Designing a nanobody against methionine sulfoxide reductase MsrB

The target is peptide methionine sulfoxide reductase MsrB: MSKKNLDHLSEEQRYVTQEKGTEAPFTGELLHNKESGTYQCVCCGADLFSSDTKFDSGTGWPSFYDVMSSTAVKVEVDHSHGMVRQEVLCGSCNAHLGHVFNDGPDPTGLRYCINSLSLEFEKD

The starting nanobody, numbered sequentially along its chain, is: QLQLVESGGGLVQAGGSLRLSCTASGSIWGMGWFRQGPGKEREFVAYIYLGDGRTYYADSVKGRFTISRDNAKNTLYLQMNSLKSEDTAVYYCAAIDVESNDRVVWGKGTRVTVSS

Modelled complex:
Amino acid sequence: MSKKNLDHLSEEQRYVTQEKGTEAPFTGELLHNKESGTYQCVCCGADLFSSDTKFDSGTGWPSFYDVMSSTAVKVEVDHSHGMVRQEVLCGSCNAHLGHVFNDGPDPTGLRYCINSLSLEFEKD
Amino acid sequence: QLQLVESGGGLVQAGGSLRLSCTASGSIWGMGWFRQGPGKEREFVAYIYLGDGRTYYADSVKGRFTISRDNAKNTLYLQMNSLKSEDTAVYYCAAIDVESNDRVVWGKGTRVTVSS
Repeated sequence: MSKKNLDHLSEEQRYVTQEKGTEAPFTGELLHNKESGTYQCVCCGADLFSSDTKFDSGTGWPSFYDVMSSTAVKVEVDHSHGMVRQEVLCGSCNAHLGHVFNDGPDPTGLRYCINSLSLEFEKD
Repeated sequence: QLQLVESGGGLVQAGGSLRLSCTASGSIWGMGWFRQGPGKEREFVAYIYLGDGRTYYADSVKGRFTISRDNAKNTLYLQMNSLKSEDTAVYYCAAIDVESNDRVVWGKGTRVTVSS
């Protein structure tokens, strides 16, 4: 039985990733990051998004139009807040990352709206 | 169409208190306060998550400001105590618009001036 080690996480990172919390808009450290590299799950280190797919959506959270690989994330229906949204989870450890919407840019038309607190950035 | 109306700004002496209000006219799931001081970028002040009522504060205001909400009136409050000159700013209400895929909507702002 694998043991999930979350000792490296702050209380806020745990709230977001483990309790499906949402960070306040425009507060995330990675929101305005434009460096080349890889966005990884803060809980388990899995590669989630490439900087190549990050775009400026005008929202208050990091936005990506595509995932690192077909297994990087899982998408599940979320009925919270009286809404139907598509929740994005880490494909490896099931950490809550954010939501995905169909209002994104070409080529995918998708916007992965991801909490900065769920991510760690590995610079190229 | 979500609209936000702030009120309660004004001139106050250092050490004093003010209470800001913001009324929303639509469906929201999170609300907060941001501020923009002279020559500065807009910065986070406080946020309340409407699902569980969890609150968040910028370090610069912790212990002095309290965010709260009256759900029946769809109104957000910011109680500002022990005001300092560095709190001088235009304060903006912000809300998360359910109908626009969680995009943030801003109010027009209310000016707070703290004199020494």

All structures and binding changes here are computed predictions, not lab measurements.

The first round tries G30M, which is predicted to loosen the binder's hold on the target compared with the starting design. The glycine has no steady contact with MsrB, while the methionine rests against target T22. That added contact does not explain the setback, though the binder's loop may need glycine's flexibility. G30 stays.

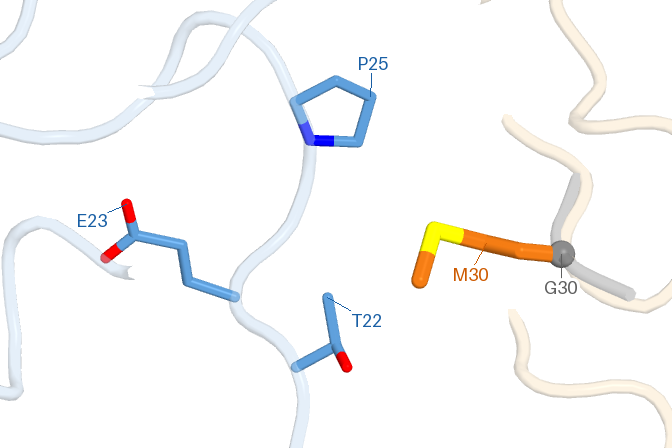
G30M, with the old side chain in gray, the new one in orange and target T22, E23 and P25 in blue. Only one of the repeated predictions is pictured each time, with dashes for its possible hydrogen bonds; some don't hold up in repeat predictions, and the text doesn't count them.

Next comes D102P, whose predicted affinity is far lower than that of the starting design. The binder's aspartate forms a salt bridge with target R85 and lies against target F101. With proline, the binder cannot be placed reliably, so its contacts are unknown. Proline both removes the charge and constrains the backbone, and either could be responsible. The mutation is dropped.

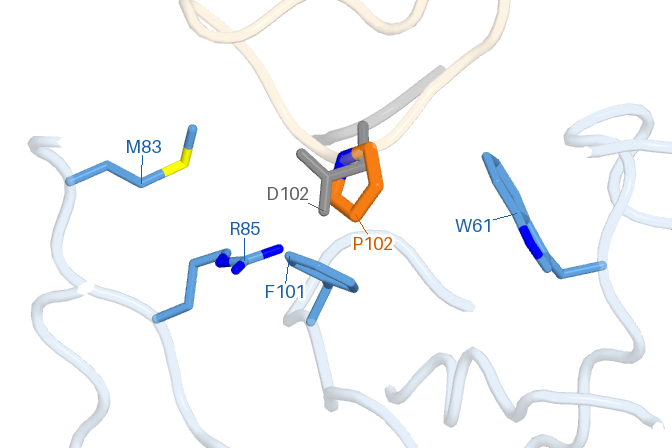
D102P beside target W61, M83, R85 and F101.

Relative to the starting design, Y47F is expected to bind far better. Both rings sit on target A24 and P25, and they differ only by tyrosine's hydroxyl. Elsewhere, binder D52 loses its hydrogen bond to target Y15, and binder V104 leaves target W61. The contacts do not account for the gain, but a plain aromatic ring may suit this nonpolar patch better than one with a polar tip. Y47F becomes the best design so far.

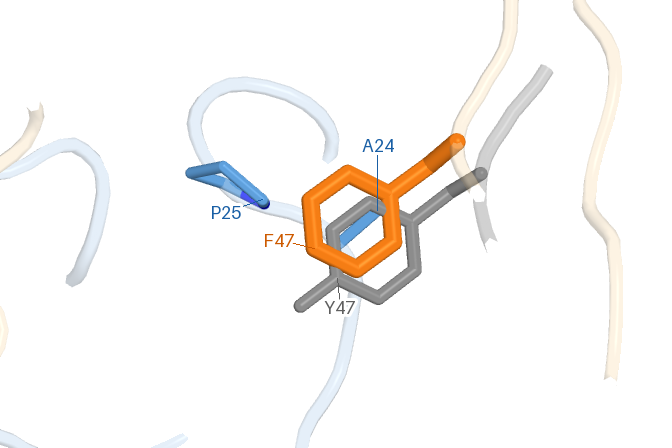
Y47F with target A24 and P25.

In round four, N101K leaves the modelled hold looser than in the best design so far. The binder's asparagine hydrogen bonds to target D103. Lysine only leans against that residue and bonds to target N102 instead, while keeping the contact with target F101 and the backbone hydrogen bond to target R111. No salt bridge appears, so the new positive charge may sit near that arginine with little compensation. N101 is retained.

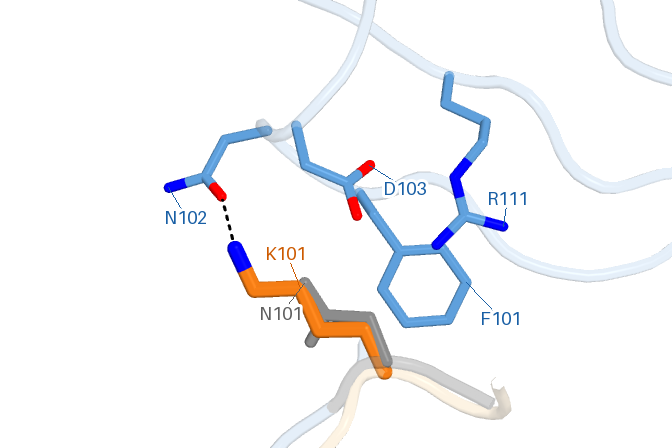
N101K among target F101, N102, D103 and R111.

The D52G variant's computed affinity is about the same as that of the best design so far. The aspartate only grazes target Y15 at this stage, and glycine makes no lasting contact. Around it, binder Y49 picks up target E23 and binder R54 forms a salt bridge with target E11, while binder W29 and I96 let go of target W61 and P25, respectively. These shifts may cancel out, and D52 stays.

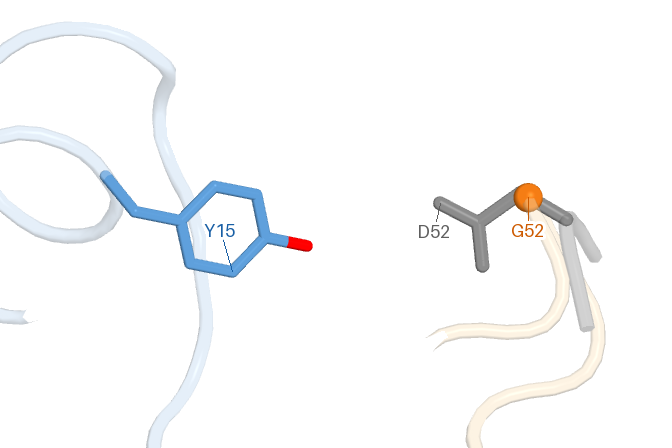
D52G next to target Y15.

Compared with the best design so far, Y49H is predicted to bind better. The tyrosine touches target T22 and hydrogen bonds to the backbone of target T22 and A24. Histidine keeps the T22 interactions, gives up the A24 bond and settles against target Y15. Binder D52 also regains its hydrogen bond to that tyrosine, and binder R54 pairs with target E11. The smaller polar ring plausibly lets this whole stretch fit more closely. Y49H is carried forward with Y47F.

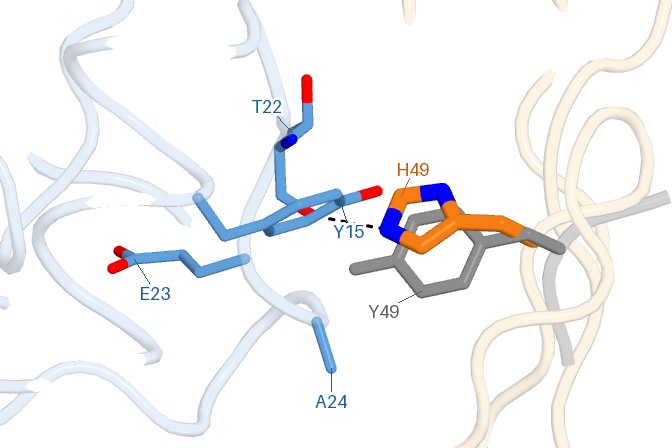
Y49H with target Y15, T22, E23 and A24.

Round seven tries D102L, and the predicted grip is far looser than that of the best design so far. Leucine keeps the contact with target F101 and lies against target M83 and R85, but it cannot make aspartate's salt bridge to R85. Among other shifts, the bridge between binder R54 and target E11 also goes. Since leucine is roughly aspartate's shape, the result suggests that nonpolar contact is no substitute for charge here. The aspartate remains.

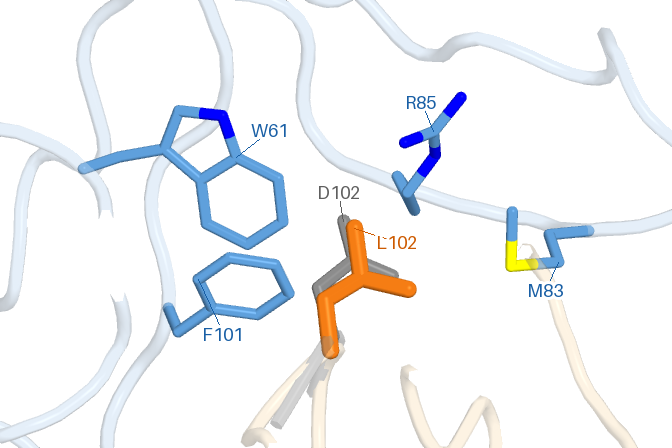
D102L and target W61, M83, R85 and F101.

With R103Y, the expected affinity falls far below that of the best design so far. The binder's arginine touches target T59 and forms a salt bridge with target D103, despite the like charge of target R111 nearby. The tyrosine variant yields no trustworthy arrangement of the complex, so losing the salt bridge is only a likely explanation. R103 is kept.

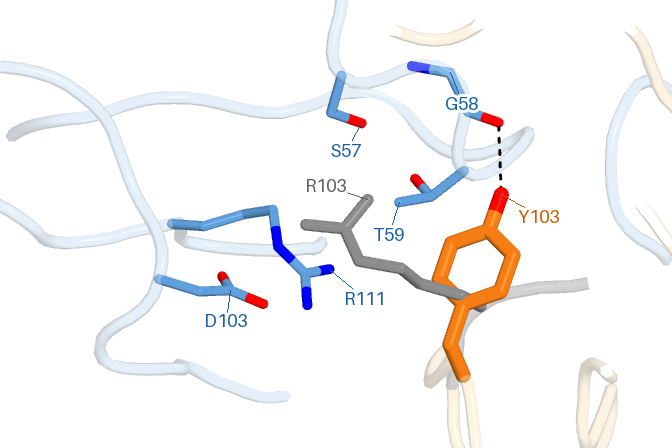
R103Y near target S57, G58, T59, D103 and R111.

Relative to the best design so far, V98T is modelled to bind about equally well. Valine and threonine have nearly the same branched shape, and both rest on target M83. This contact appears to tolerate a hydroxyl in place of a methyl group without benefiting from it, and the design keeps its valine.

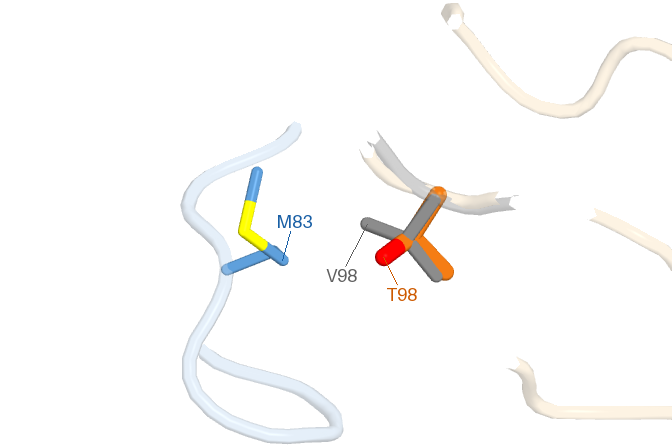
V98T beside target M83.

In round ten, Y56L leaves the predicted hold about as it was. The tyrosine lies against target A24, which leucine only brushes, and binder D52 loses its hydrogen bond to target Y15. The ring seems to contribute little in this version of the interface. The mutation is not adopted.

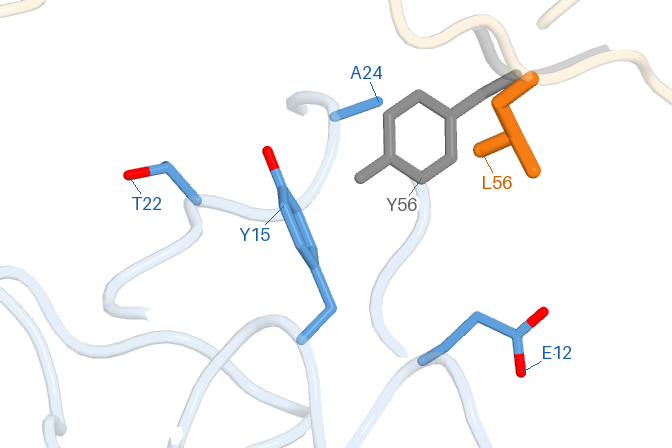
Y56L with target E12, Y15, T22 and A24.

The R103H variant has a much lower computed affinity than the best design so far. Histidine still touches target T59, but the salt bridge to target D103 is gone. It is shorter than arginine and mostly uncharged at neutral pH. Together with the tyrosine result, this suggests that a long, positive side chain is worth more here than relief from any repulsion by target R111. The arginine stays.

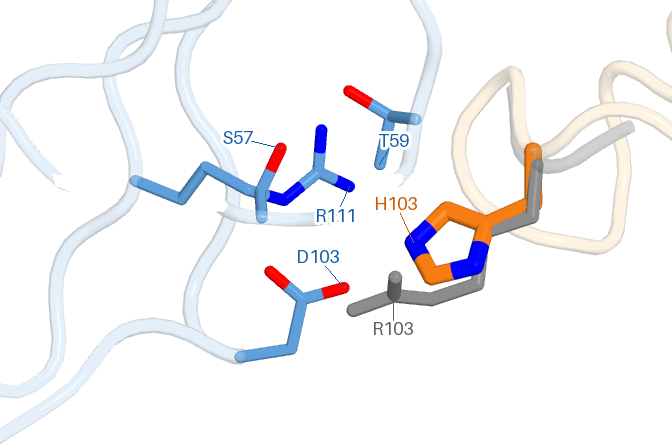
R103H among target S57, T59, D103 and R111.

Set against the best design so far, F47L is predicted to bind far worse. Phenylalanine covers both target A24 and P25, whereas leucine reaches only P25, and binder R54 loses its salt bridge with target E11. Being nonpolar is apparently not enough. Of the residues tried here, phenylalanine may fit best because it offers a broad, flat face without a hydroxyl. F47 remains in place.

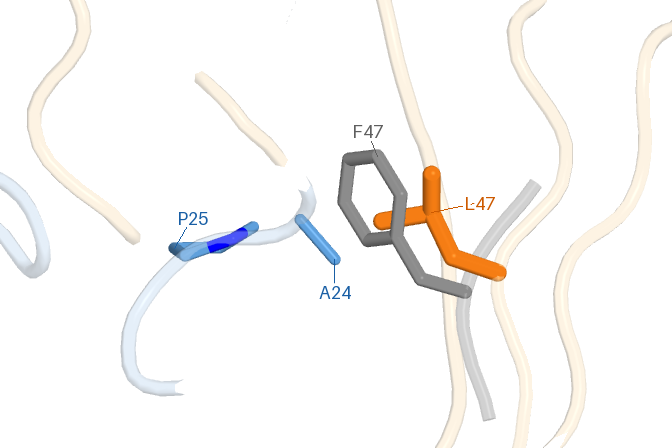
F47L next to target A24 and P25.

Round thirteen brings W29S, which loosens the modelled hold relative to the best design so far. The binder's tryptophan spans target T22 and W61, while serine has no stable contact. Binder D52 and Y56 gain packing against target Y15, and binder E99 against target M83, but these apparently do not replace the surface that the large ring covers. W29 is retained.

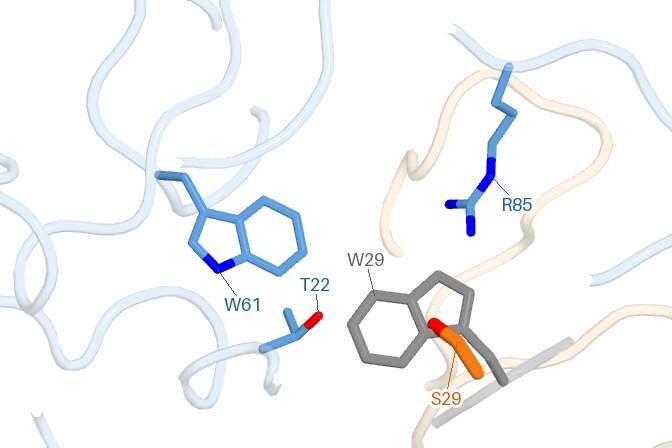
W29S with target T22, W61 and R85.

For R54Y, the predicted affinity is higher than that of the best design so far. The mutation gives up arginine's salt bridge with target E11 and keeps the contact with target Y15. Its neighbors also engage more: binder D52 now lies against target Y15, and binder Y56 against target E12 and Y15. A snug, largely aromatic cluster on this target helix may be worth more than the charge pair, which has come and gone in earlier rounds. R54Y joins Y47F and Y49H.

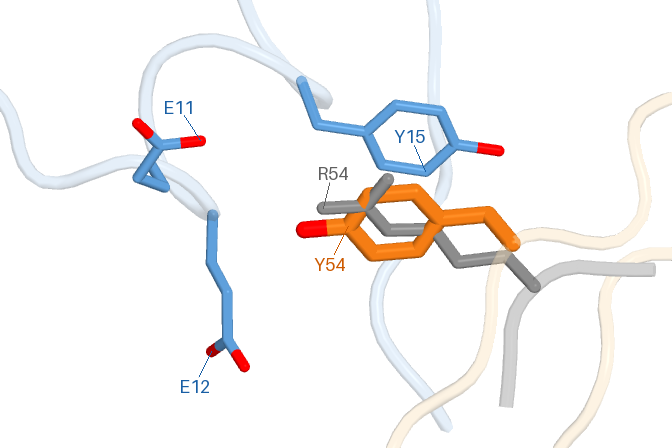
R54Y beside target E11, E12 and Y15.

Relative to this updated design, D52A is expected to bind far worse. The aspartate now both touches target Y15 and hydrogen bonds to it, and alanine does neither. Binder Y56 also comes away from target T22, E23 and A24. Glycine was tolerated when D52 hardly met the target, so the aspartate seems to have become important as its neighbors changed, perhaps by holding the loop in position. D52 stays.

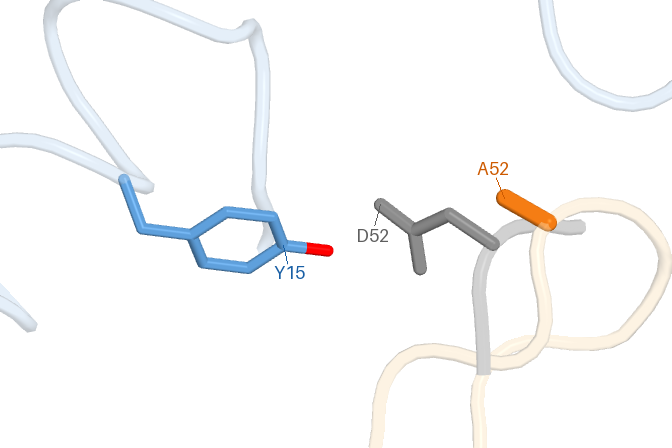
D52A and target Y15.

At the same position, D52Y leaves the computed grip far looser than in the best design so far. Although larger, tyrosine only skims target Y15 and does not keep the hydrogen bond. Binder H49 loses that target residue too, and binder Y56 parts from target E12 and T22. The cluster appears to need a short hydrogen bond acceptor here, and another ring may crowd it. The mutation is set aside.

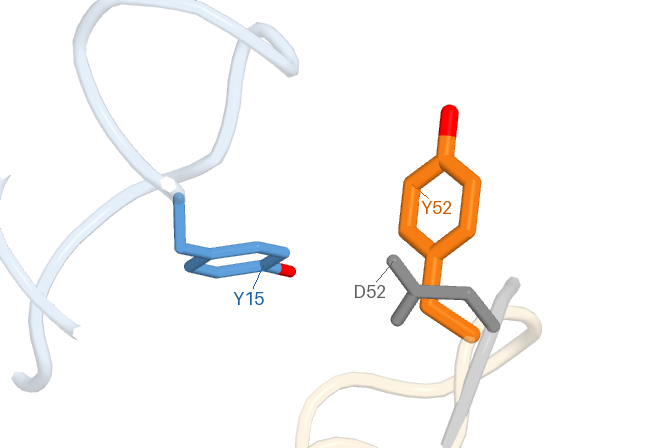
D52Y beside target Y15.

In round seventeen, the N101Y variant's predicted affinity roughly matches that of the best design so far. Tyrosine trades the hydrogen bond to target D103 for simple contact and also reaches target M83, which binder E99 releases. The contact with target F101 and the backbone bond to target R111 persist. The site evidently has room, hinting that lysine's earlier trouble had more to do with charge than size. The design keeps N101.

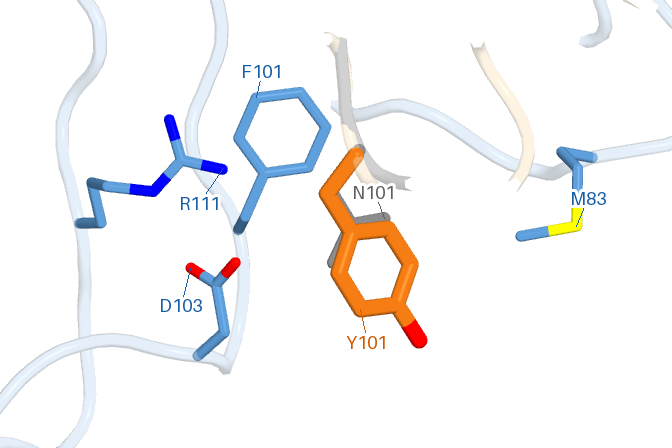
N101Y among target M83, F101, D103 and R111.

Compared with the best design so far, D102I is modelled to bind far worse. Isoleucine sits against target W61 and F101, but the salt bridge to target R85 disappears. Contacts shift elsewhere too, with binder W29 moving from target W61 to H99 and binder F34 leaving target F26. Proline, leucine and isoleucine all lack aspartate's charge, which is the simplest explanation for their shared result. D102 is kept.

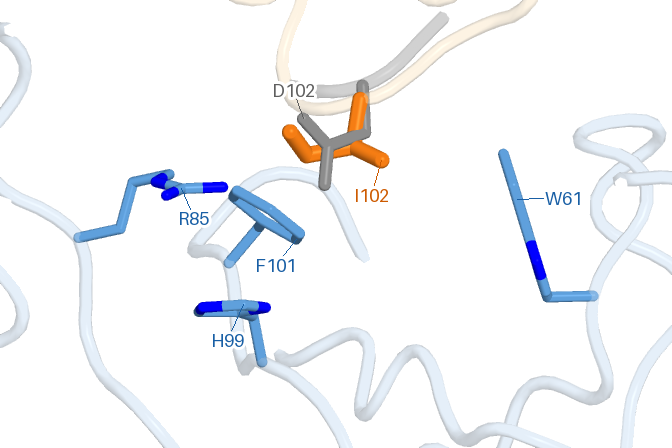
D102I with target W61, R85, H99 and F101.

Y56D makes the predicted hold looser than in the best design so far. By now the tyrosine lies across target E12, Y15, T22, E23 and A24 and hydrogen bonds to the T22 backbone. Aspartate scarcely reaches A24, and binder D52 loses its packing against target Y15. Leucine was tolerated when the ring did less, so the cost may reflect the ring's larger role, or a negative charge placed near the target's glutamates. Y56 stays.

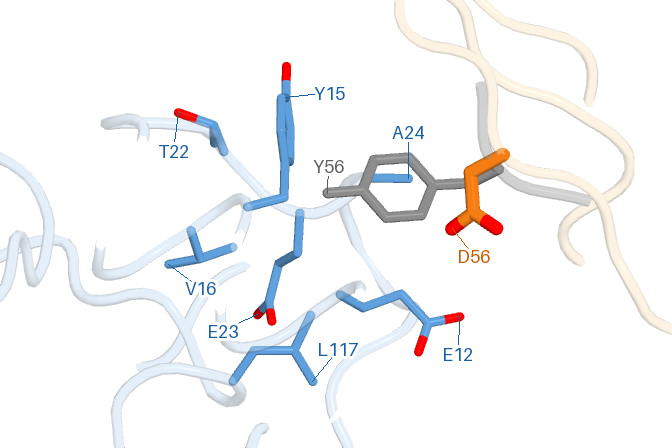
Y56D near target E12, Y15, T22, E23 and A24.

The best design overall is Y47F/Y49H/R54Y, which is predicted to bind far better than the start and has a confidently modelled interface. Its sequence is: QLQLVESGGGLVQAGGSLRLSCTASGSIWGMGWFRQGPGKEREFVAFIHLGDGYTYYADSVKGRFTISRDNAKNTLYLQMNSLKSEDTAVYYCAAIDVESNDRVVWGKGTRVTVSS

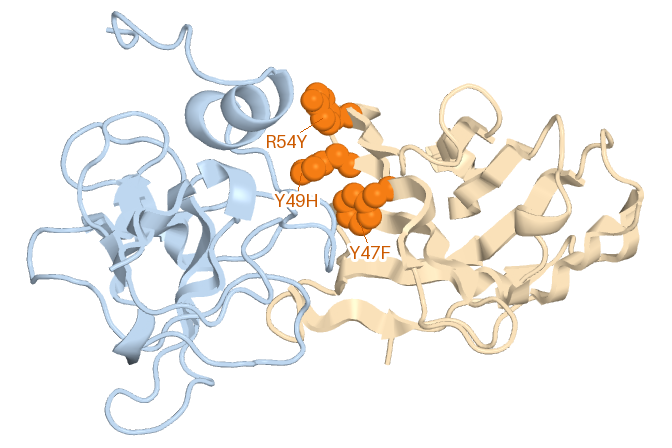
The whole final complex, with the target in pale blue, the binder in pale orange and the Y47F/Y49H/R54Y side chains as orange spheres.

The predictions favor a binder that covers the target's T22 to T27 loop with aromatic side chains. Phenylalanine at binder position 47, over target A24 and P25, does far better than tyrosine or leucine. Binder position 29 prefers tryptophan to serine, and position 30 prefers glycine to methionine. Binder F34, F44 and W106 also line this loop, though no mutation tests them.

Around target Y15, the favored binder combination is histidine at 49, a hydrogen bonding aspartate at 52, and tyrosines at 54 and 56. These appear to work together, so a position that tolerates change in one design may not in the next.

Across the site, the predictions favor aspartate at binder position 102, facing target R85, and arginine at binder position 103, although its salt bridge to target D103 is seen in earlier designs and not in the final model. There is more freedom at binder positions 98, which accepts threonine, and 101, which accepts tyrosine but fares worse with lysine. The main things to avoid are removing the charge at binder positions 102 or 103, shrinking the rings at 29 and 47, and replacing binder D52 once the cluster around target Y15 has formed.